Researcher: What are we starting from, and how does it sit?

Target, the epsilon subunit of F0F1 ATP synthase from a Hyphomicrobiales bacterium: MASFPFELVSPERLVVSEEADEVTVPGIEGEFTVLAGHAPFITVLRPGIVTARSGSNARRYYVRGGFAEVNPTGLTILADLALPVEELNDARFATEIAAAEHAISLAHDDESRAKAQQQLAWIKDLQALVVPHHVHASH

Starting design, a 90-residue minibinder: MSSAEKAALKEVLGLVRELIEIFDNGEDDEFSVDIARKLHESGGGNKVAKKFYEILEFIARQFKSKNKDVKRIIKKVLEQMAELIEEELA

In silico complex, binder last:
Amino acid sequence: MASFPFELVSPERLVVSEEADEVTVPGIEGEFTVLAGHAPFITVLRPGIVTARSGSNARRYYVRGGFAEVNPTGLTILADLALPVEELNDARFATEIAAAEHAISLAHDDESRAKAQQQLAWIKDLQALVVPHHVHASH
Amino acid sequence: MSSAEKAALKEVLGLVRELIEIFDNGEDDEFSVDIARKLHESGGGNKVAKKFYEILEFIARQFKSKNKDVKRIIKKVLEQMAELIEEELA
């Protein structure tokens, strides 16, 4: 499988710059997969996991906010927050959830409130998937 | 396609070109505030332009980043957006 350059960047640092065979990206309209030679494309991100594969290796990154840009030179992701999944824990998700709940309280109209509510829902779904030792039984 | 959709794309293209000039001139502090205000005022029901406005709002927030990779990426994305929009208007 041909490889292509992949960069994941946050405002504070370059998180990863490597060759990848395949990268799965959480686009706002749905998850999509980038291979070498993918057509030019740009999309806003939803909170989710970027999975970059090289050979038998897979590296997973949590991203929230920002966009992905695909072109002949490779894939670039610029995200408000980007960090390896291994760095996620209950405290990080509590911070993420509190910020998303605050955004709902600041919403000016029904459209922006629904958008903020969707954001919170995505983050809570990810928490359930990513923090393996924590189970909050609510039923 | 429609006259309204073309007008919305032309408006986005104008903003993108303005941001490229601001970035090239190193004037990112003053104009990023003005551009963010314009983006707030321009947000509206045109579905074709909406995704570009959302990306531009993100970019406007990041103009002051000290991360050199962020600045390089912003320039690259603005140029690609211009190309994509120009292609759609052709």

Modeller: All structures and binding outcomes here are computed, not measured. The binder lays its third and fourth helices across the target's strands. Binder Ile55, Phe58, Val70, Ile73 and Val77 cover a hydrophobic patch that includes target Val9, Ile42, Val44, Phe67 and Leu78. Around it, binder Lys50, Glu54, Arg61, Arg72 and Lys76 form salt bridges with target Glu111, Lys115, Asp80, Glu7 and Glu69, respectively.

Researcher: What happens in the first trial, with binder substitutions Glu54Lys+Lys76Met?

Modeller: Predicted affinity decreases sharply, and the binder can no longer be placed reliably. Glu54 paired with target Lys115, and Lys76 bonded to target Glu69 and Thr76. Charge reversal and a nonpolar replacement could both hurt.

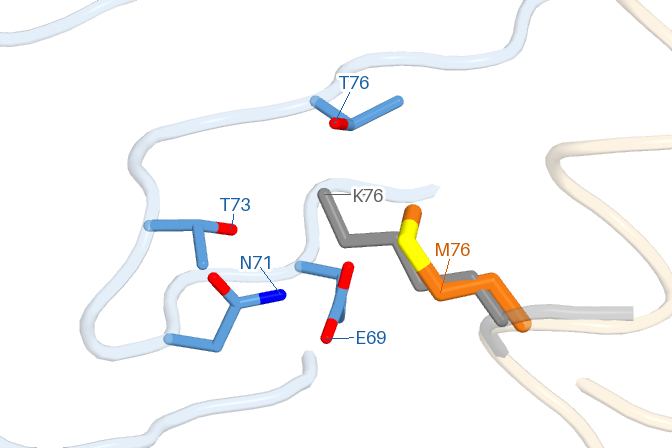
Lys76Met near target Glu69 and Thr76, with the old side chain gray, the new one orange and target residues blue. Dashes in these pictures mark polar contacts in a single prediction; a bond that most other predictions lack is treated as absent in the text.

Researcher: What about Lys50Glu+Lys51Asn?

Modeller: The pair is predicted to boost binding and becomes the best design so far. Position 50 trades its salt bridge with target Glu111 for one with target Lys115, though Glu111 remains a nearby like charge. Asn51 keeps the hydrogen bond to the backbone of target Ile42 and adds one to that of Val44. A short amide suits exposed backbone, but either substitution could be responsible.

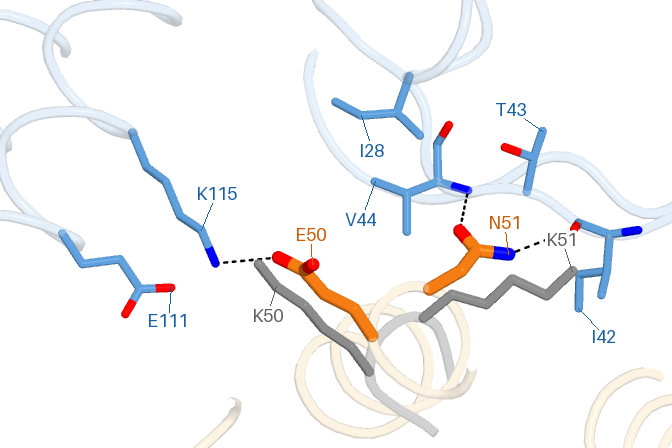
Lys51Asn and Lys50Glu with target Ile42, Val44, Glu111 and Lys115.

Researcher: Building on that, Ile55Gln+Asn67Gln+Asp69Glu?

Modeller: This is predicted to bind far worse. Gln55 puts a polar group against target Ile42 and Phe67, a likely cost, and loses isoleucine's contacts with target Thr43 and Val44. Binder Gln67 shifts its backbone bonding from target Ser10 and Pro11 to Glu12, while the binder's new Glu69 reaches target Leu14.

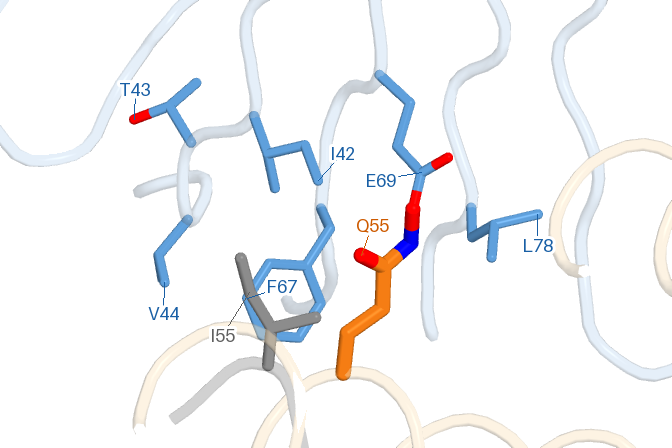
Ile55Gln among target Ile42, Thr43, Val44 and Phe67.

Researcher: And Asp69Leu+Lys76Asn+Met81Val?

Modeller: It underperforms the best design so far in silico. Leu69 replaces a like charge near target Glu7 with contact to target Val9, which looks favorable. However, Asn76 gives up lysine's bonds to target Glu69 and Thr76, and Val81 only grazes target Ile42. Both may be too short.

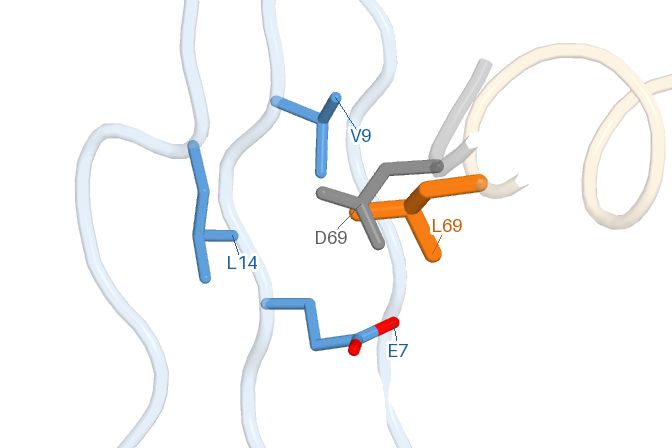
Asp69Leu beside target Glu7, Val9 and Leu14.

Researcher: How does Asp69Met+Val77Lys fare?

Modeller: Predicted affinity decreases greatly. Met69 touches target Leu14. Lys77 bonds to target Glu69 and Thr76 but abandons valine's contact with target Phe67, and binder Val70 leaves target Leu78. A new salt bridge may be poor compensation for disturbing the hydrophobic center.

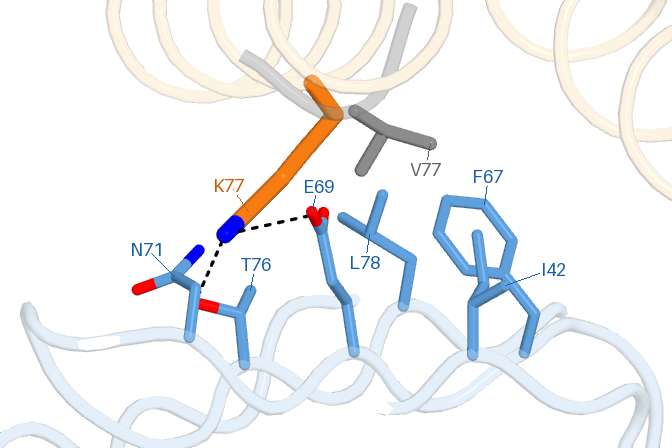
Val77Lys with target Phe67, Glu69 and Thr76.

Researcher: What does Ile59Phe+Arg72His do?

Modeller: It is predicted to diminish binding. Phe59 meets target Phe67, as isoleucine did, so its bulk finds no new partner. His72, shorter and mostly uncharged, loses the salt bridge to target Glu7. Nearby, binder Val70 and Ile73 lose contact with target Leu78 and Thr76, respectively.

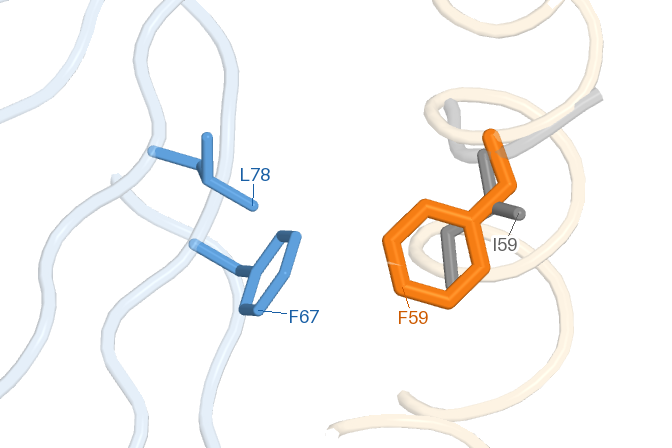
Ile59Phe beside target Phe67 and Leu78.

Researcher: And Glu50Arg+Gln80His?

Modeller: Predicted affinity is about the same, so neither is kept. Arg50 makes no stable contact, shedding both the attraction to target Lys115 and the repulsion from target Glu111, which may offset each other. His80 trades a hydrogen bond to the backbone of target Val70 for one to target Glu69.

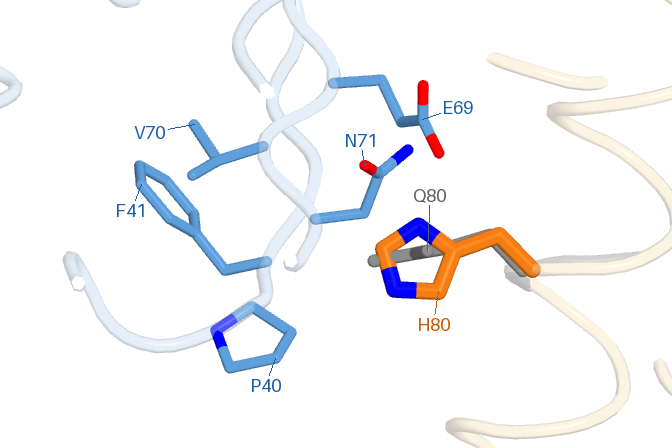
Gln80His near target Glu69, Val70 and Asn71.

Researcher: What comes of Phe58Tyr+Val70Pro?

Modeller: The variant is far inferior by the score. Tyr58 keeps phenylalanine's contacts and adds a hydrogen bond to the backbone of target Ala79. Pro70, however, touches target Pro11 instead of Leu78. Proline lacks a backbone NH and might distort the fourth helix, although tyrosine could share the blame.

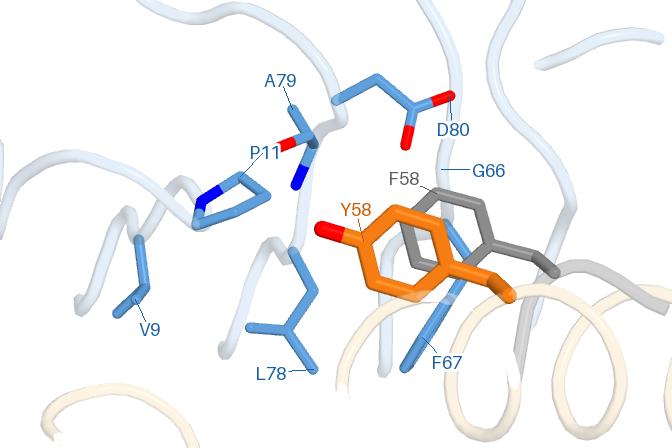
Phe58Tyr with target Gly66, Phe67, Leu78, Ala79 and Asp80.

Researcher: How about Gly44Asn+Ile73Leu?

Modeller: That is predicted to bind worse. Gly44 only brushed target Glu111, and Asn44 finds no lasting partner. Leu73 keeps target Val9 and Thr76 but exchanges Phe67 and Leu78 for Glu7, suggesting that side-chain shape matters here. Binder Asn51 also loses its bonds to the target backbone.

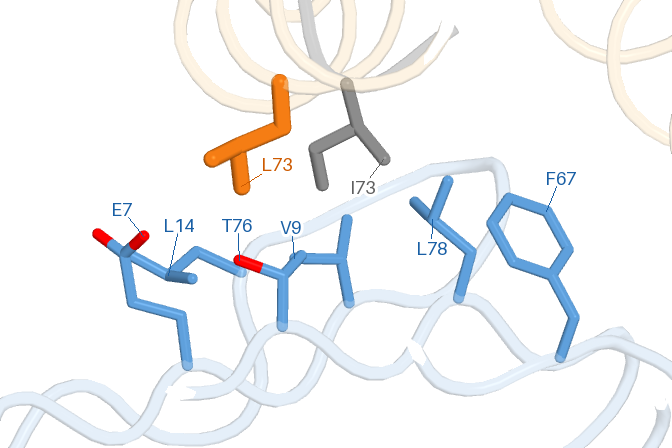
Ile73Leu among target Glu7, Val9, Phe67, Thr76 and Leu78.

Researcher: And Glu50Ser+Ile73Glu?

Modeller: Predicted affinity decreases steeply, and no dependable binding arrangement emerges. Serine cannot keep Glu50's salt bridge to target Lys115, but that was lost harmlessly in an earlier trial. The likelier problem is a charge where Ile73 nestled among target Val9, Phe67, Thr76 and Leu78.

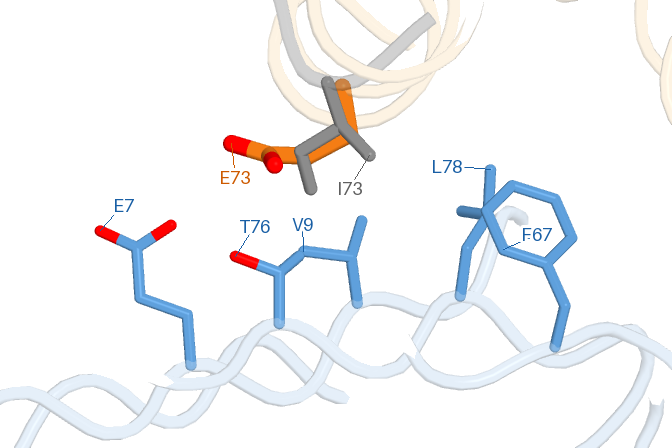
Ile73Glu with target Val9, Phe67, Thr76 and Leu78.

Researcher: What about Ile55Val+Phe58Ile+Lys76Gln?

Modeller: It outperforms the best design so far in silico and takes its place. Val55 retains target Ile42 and Phe67. Ile58 keeps target Gly66 and Phe67, gives up Leu78, Ala79 and Asp80, and takes over Val44 from position 55. Gln76 hydrogen-bonds to target Glu69 and Thr76 without a charge. Binder Gln62 now reaches target Leu78, and binder Ser65 reaches target Pro11. The smaller side chains may let the helix settle differently, but no single substitution can be credited.

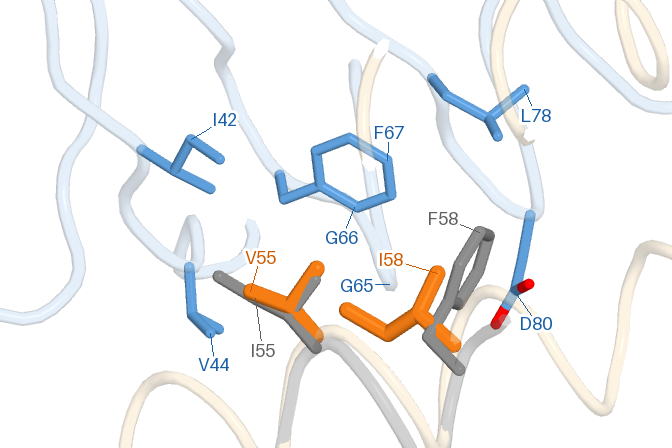
Phe58Ile and Ile55Val with target Ile42, Val44, Gly66 and Phe67.

Researcher: From that design, Val77Ala+Gln80Arg?

Modeller: The two designs are level by the score, so the pair is dropped. Ala77 still touches target Phe67 but no longer Glu69, with which Arg80 forms a salt bridge. Binder Gln76 loses its bond to target Thr76. Gains and losses may cancel.

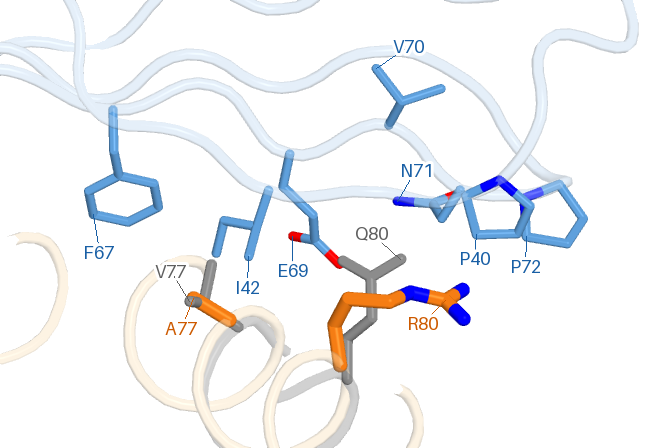
Gln80Arg and Val77Ala near target Pro40, Phe67, Glu69 and Asn71.

Researcher: And Gln76Lys+Val77Tyr+Gln80His?

Modeller: These are predicted to diminish binding greatly. His80 bonds to target Glu69 and Asn71, but the restored Lys76 finds no steady partner. Tyr77 spreads onto target Thr76 and Leu78, while binder Ile73 loses Leu78. Since Lys76 and His80 were tolerated earlier, crowding by tyrosine is the likeliest explanation.

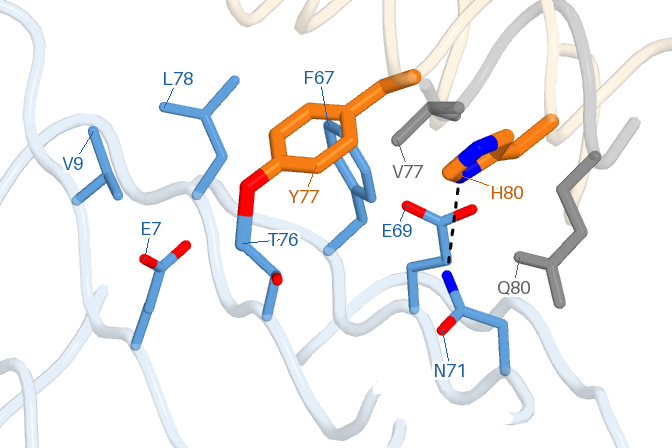
Val77Tyr and Gln80His with target Phe67, Glu69, Asn71, Thr76 and Leu78.

Researcher: How does Ser65Leu+Arg72His+Gln80Met compare?

Modeller: It is inferior by the score. Leu65 still touches target Pro11 but cannot make serine's hydrogen bond to its backbone. His72 again forfeits the salt bridge to target Glu7, and Met80 drops the bond to the backbone of target Val70. Each removes a polar link, so the cost may be shared.

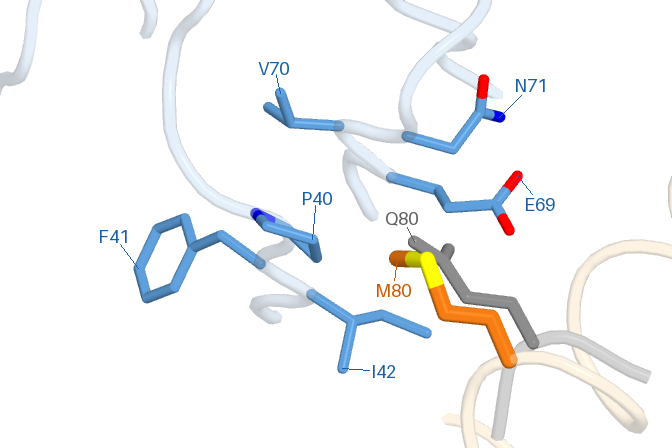
Gln80Met near target Ile42, Glu69, Val70 and Asn71.

Researcher: What happens with Ile58Tyr+Asp69Tyr?

Modeller: Predicted affinity decreases. Tyr58 leaves target Val44 for Leu78 and Asp80, hydrogen-bonding to the latter. Binder Gln62 loses those same partners, so the ring may simply displace a useful neighbor. Tyr69 keeps contact with target Val9 and adds Leu14, without rescuing the pair.

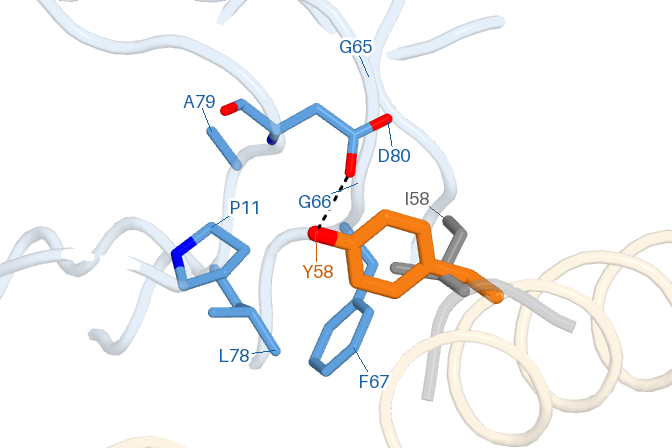
Ile58Tyr with target Gly66, Phe67, Leu78 and Asp80.

Researcher: And Glu54Asp+Ile58Leu+Gln80Asn?

Modeller: The combination underperforms in silico. Asp54 touches target Val44 instead of pairing with Lys115. Leu58 keeps isoleucine's partners, and Asn80 bonds to target Glu69 instead of the Val70 backbone. Binder Asn67 also shifts from target Ser10 to Glu12. The contacts don't single out a cause.

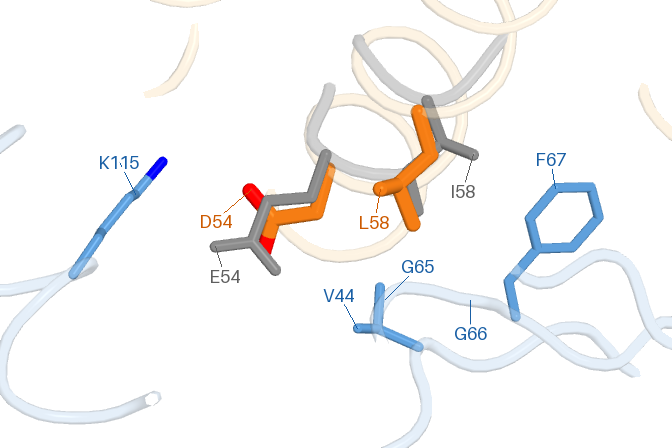
Ile58Leu and Glu54Asp with target Val44, Gly66, Phe67 and Lys115.

Researcher: What about Glu54Gln+Gln80Glu+Leu84Ile?

Modeller: Predicted affinity barely moves, and nothing is carried forward. Gln54 loses the salt bridge to target Lys115, Glu80 brings a like charge near target Glu69, and Ile84 keeps target Ile42 but loses Pro40 and Phe41. These apparent costs don't register, suggesting forgiving edges.

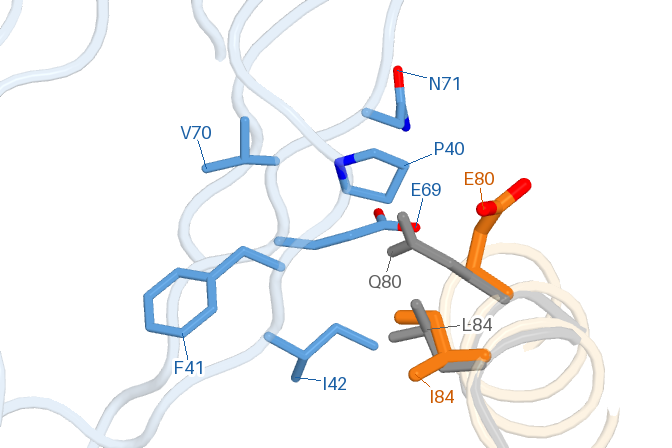
Gln80Glu and Leu84Ile near target Pro40, Phe41, Ile42 and Glu69.

Researcher: And Lys66Met+Asp69Met+Gln80Asn?

Modeller: It is predicted to bind about equally well, so the best design so far stays. Met66 gains contact with target Pro11, Met69 moves from target Val9 to Leu14, and Asn80 again bonds to target Glu69. Met69's tolerance here points toward Lys77 as the problem in their earlier pairing.

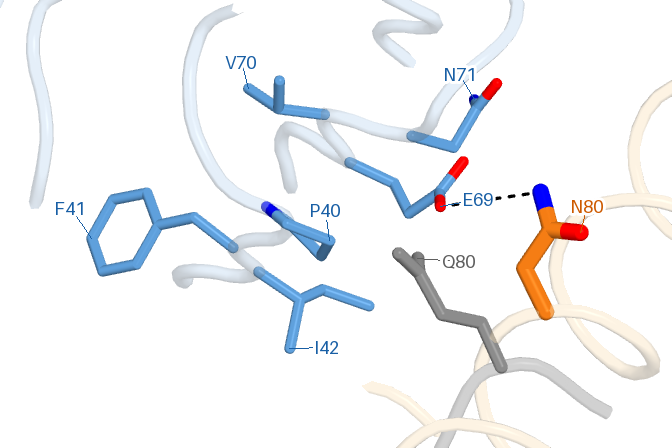
Gln80Asn near target Ile42, Glu69 and Val70.

Researcher: Which design is best overall?

Modeller: The one carrying Lys50Glu+Lys51Asn+Ile55Val+Phe58Ile+Lys76Gln. It is predicted to bind far better than the start, with a confidently modelled interface.

Final design: MSSAEKAALKEVLGLVRELIEIFDNGEDDEFSVDIARKLHESGGGNKVAENFYEVLEIIARQFKSKNKDVKRIIKQVLEQMAELIEEELA

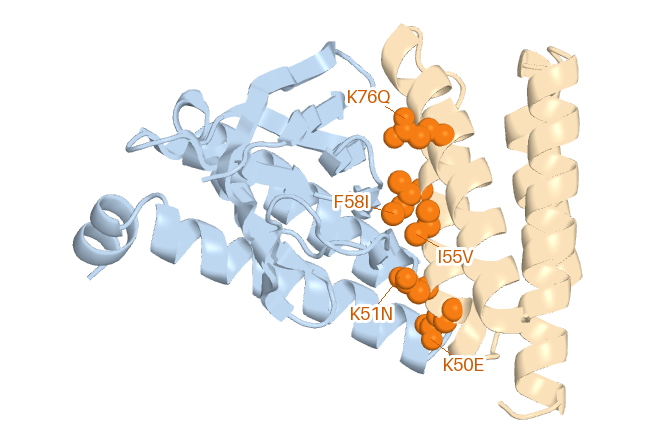
The final complex, with the target pale blue, the binder pale orange and side chains that differ from the start as orange spheres.

Researcher: What does this target want from a binder?

Modeller: The predictions favor compact, branched hydrophobic residues over the target's Val9, Ile42, Val44, Phe67 and Leu78, supplied by binder Val55, Ile58, Val70, Ile73 and Val77. Around them, they favor polar side chains with suitable reach: binder Asn51 for the backbone of target Ile42 and Val44, Gln76 for target Glu69 and Thr76, and Arg72 for target Glu7. Binder Arg61 and Gln62 hold target Asp80, though neither was varied.

Binder positions 50 and 80 accept varied side chains, and the salt bridges to target Lys115 appear individually dispensable. Extra hydrophobic contact at binder position 69 brings no evident gain.

Because substitutions came in groups, the warnings are inferences. The predictions disfavor a polar residue at binder position 55, charge at 73 or 77, tyrosine at 58 or 77, proline at 70 and histidine at 72, even where the replacement brings a new hydrogen bond or salt bridge.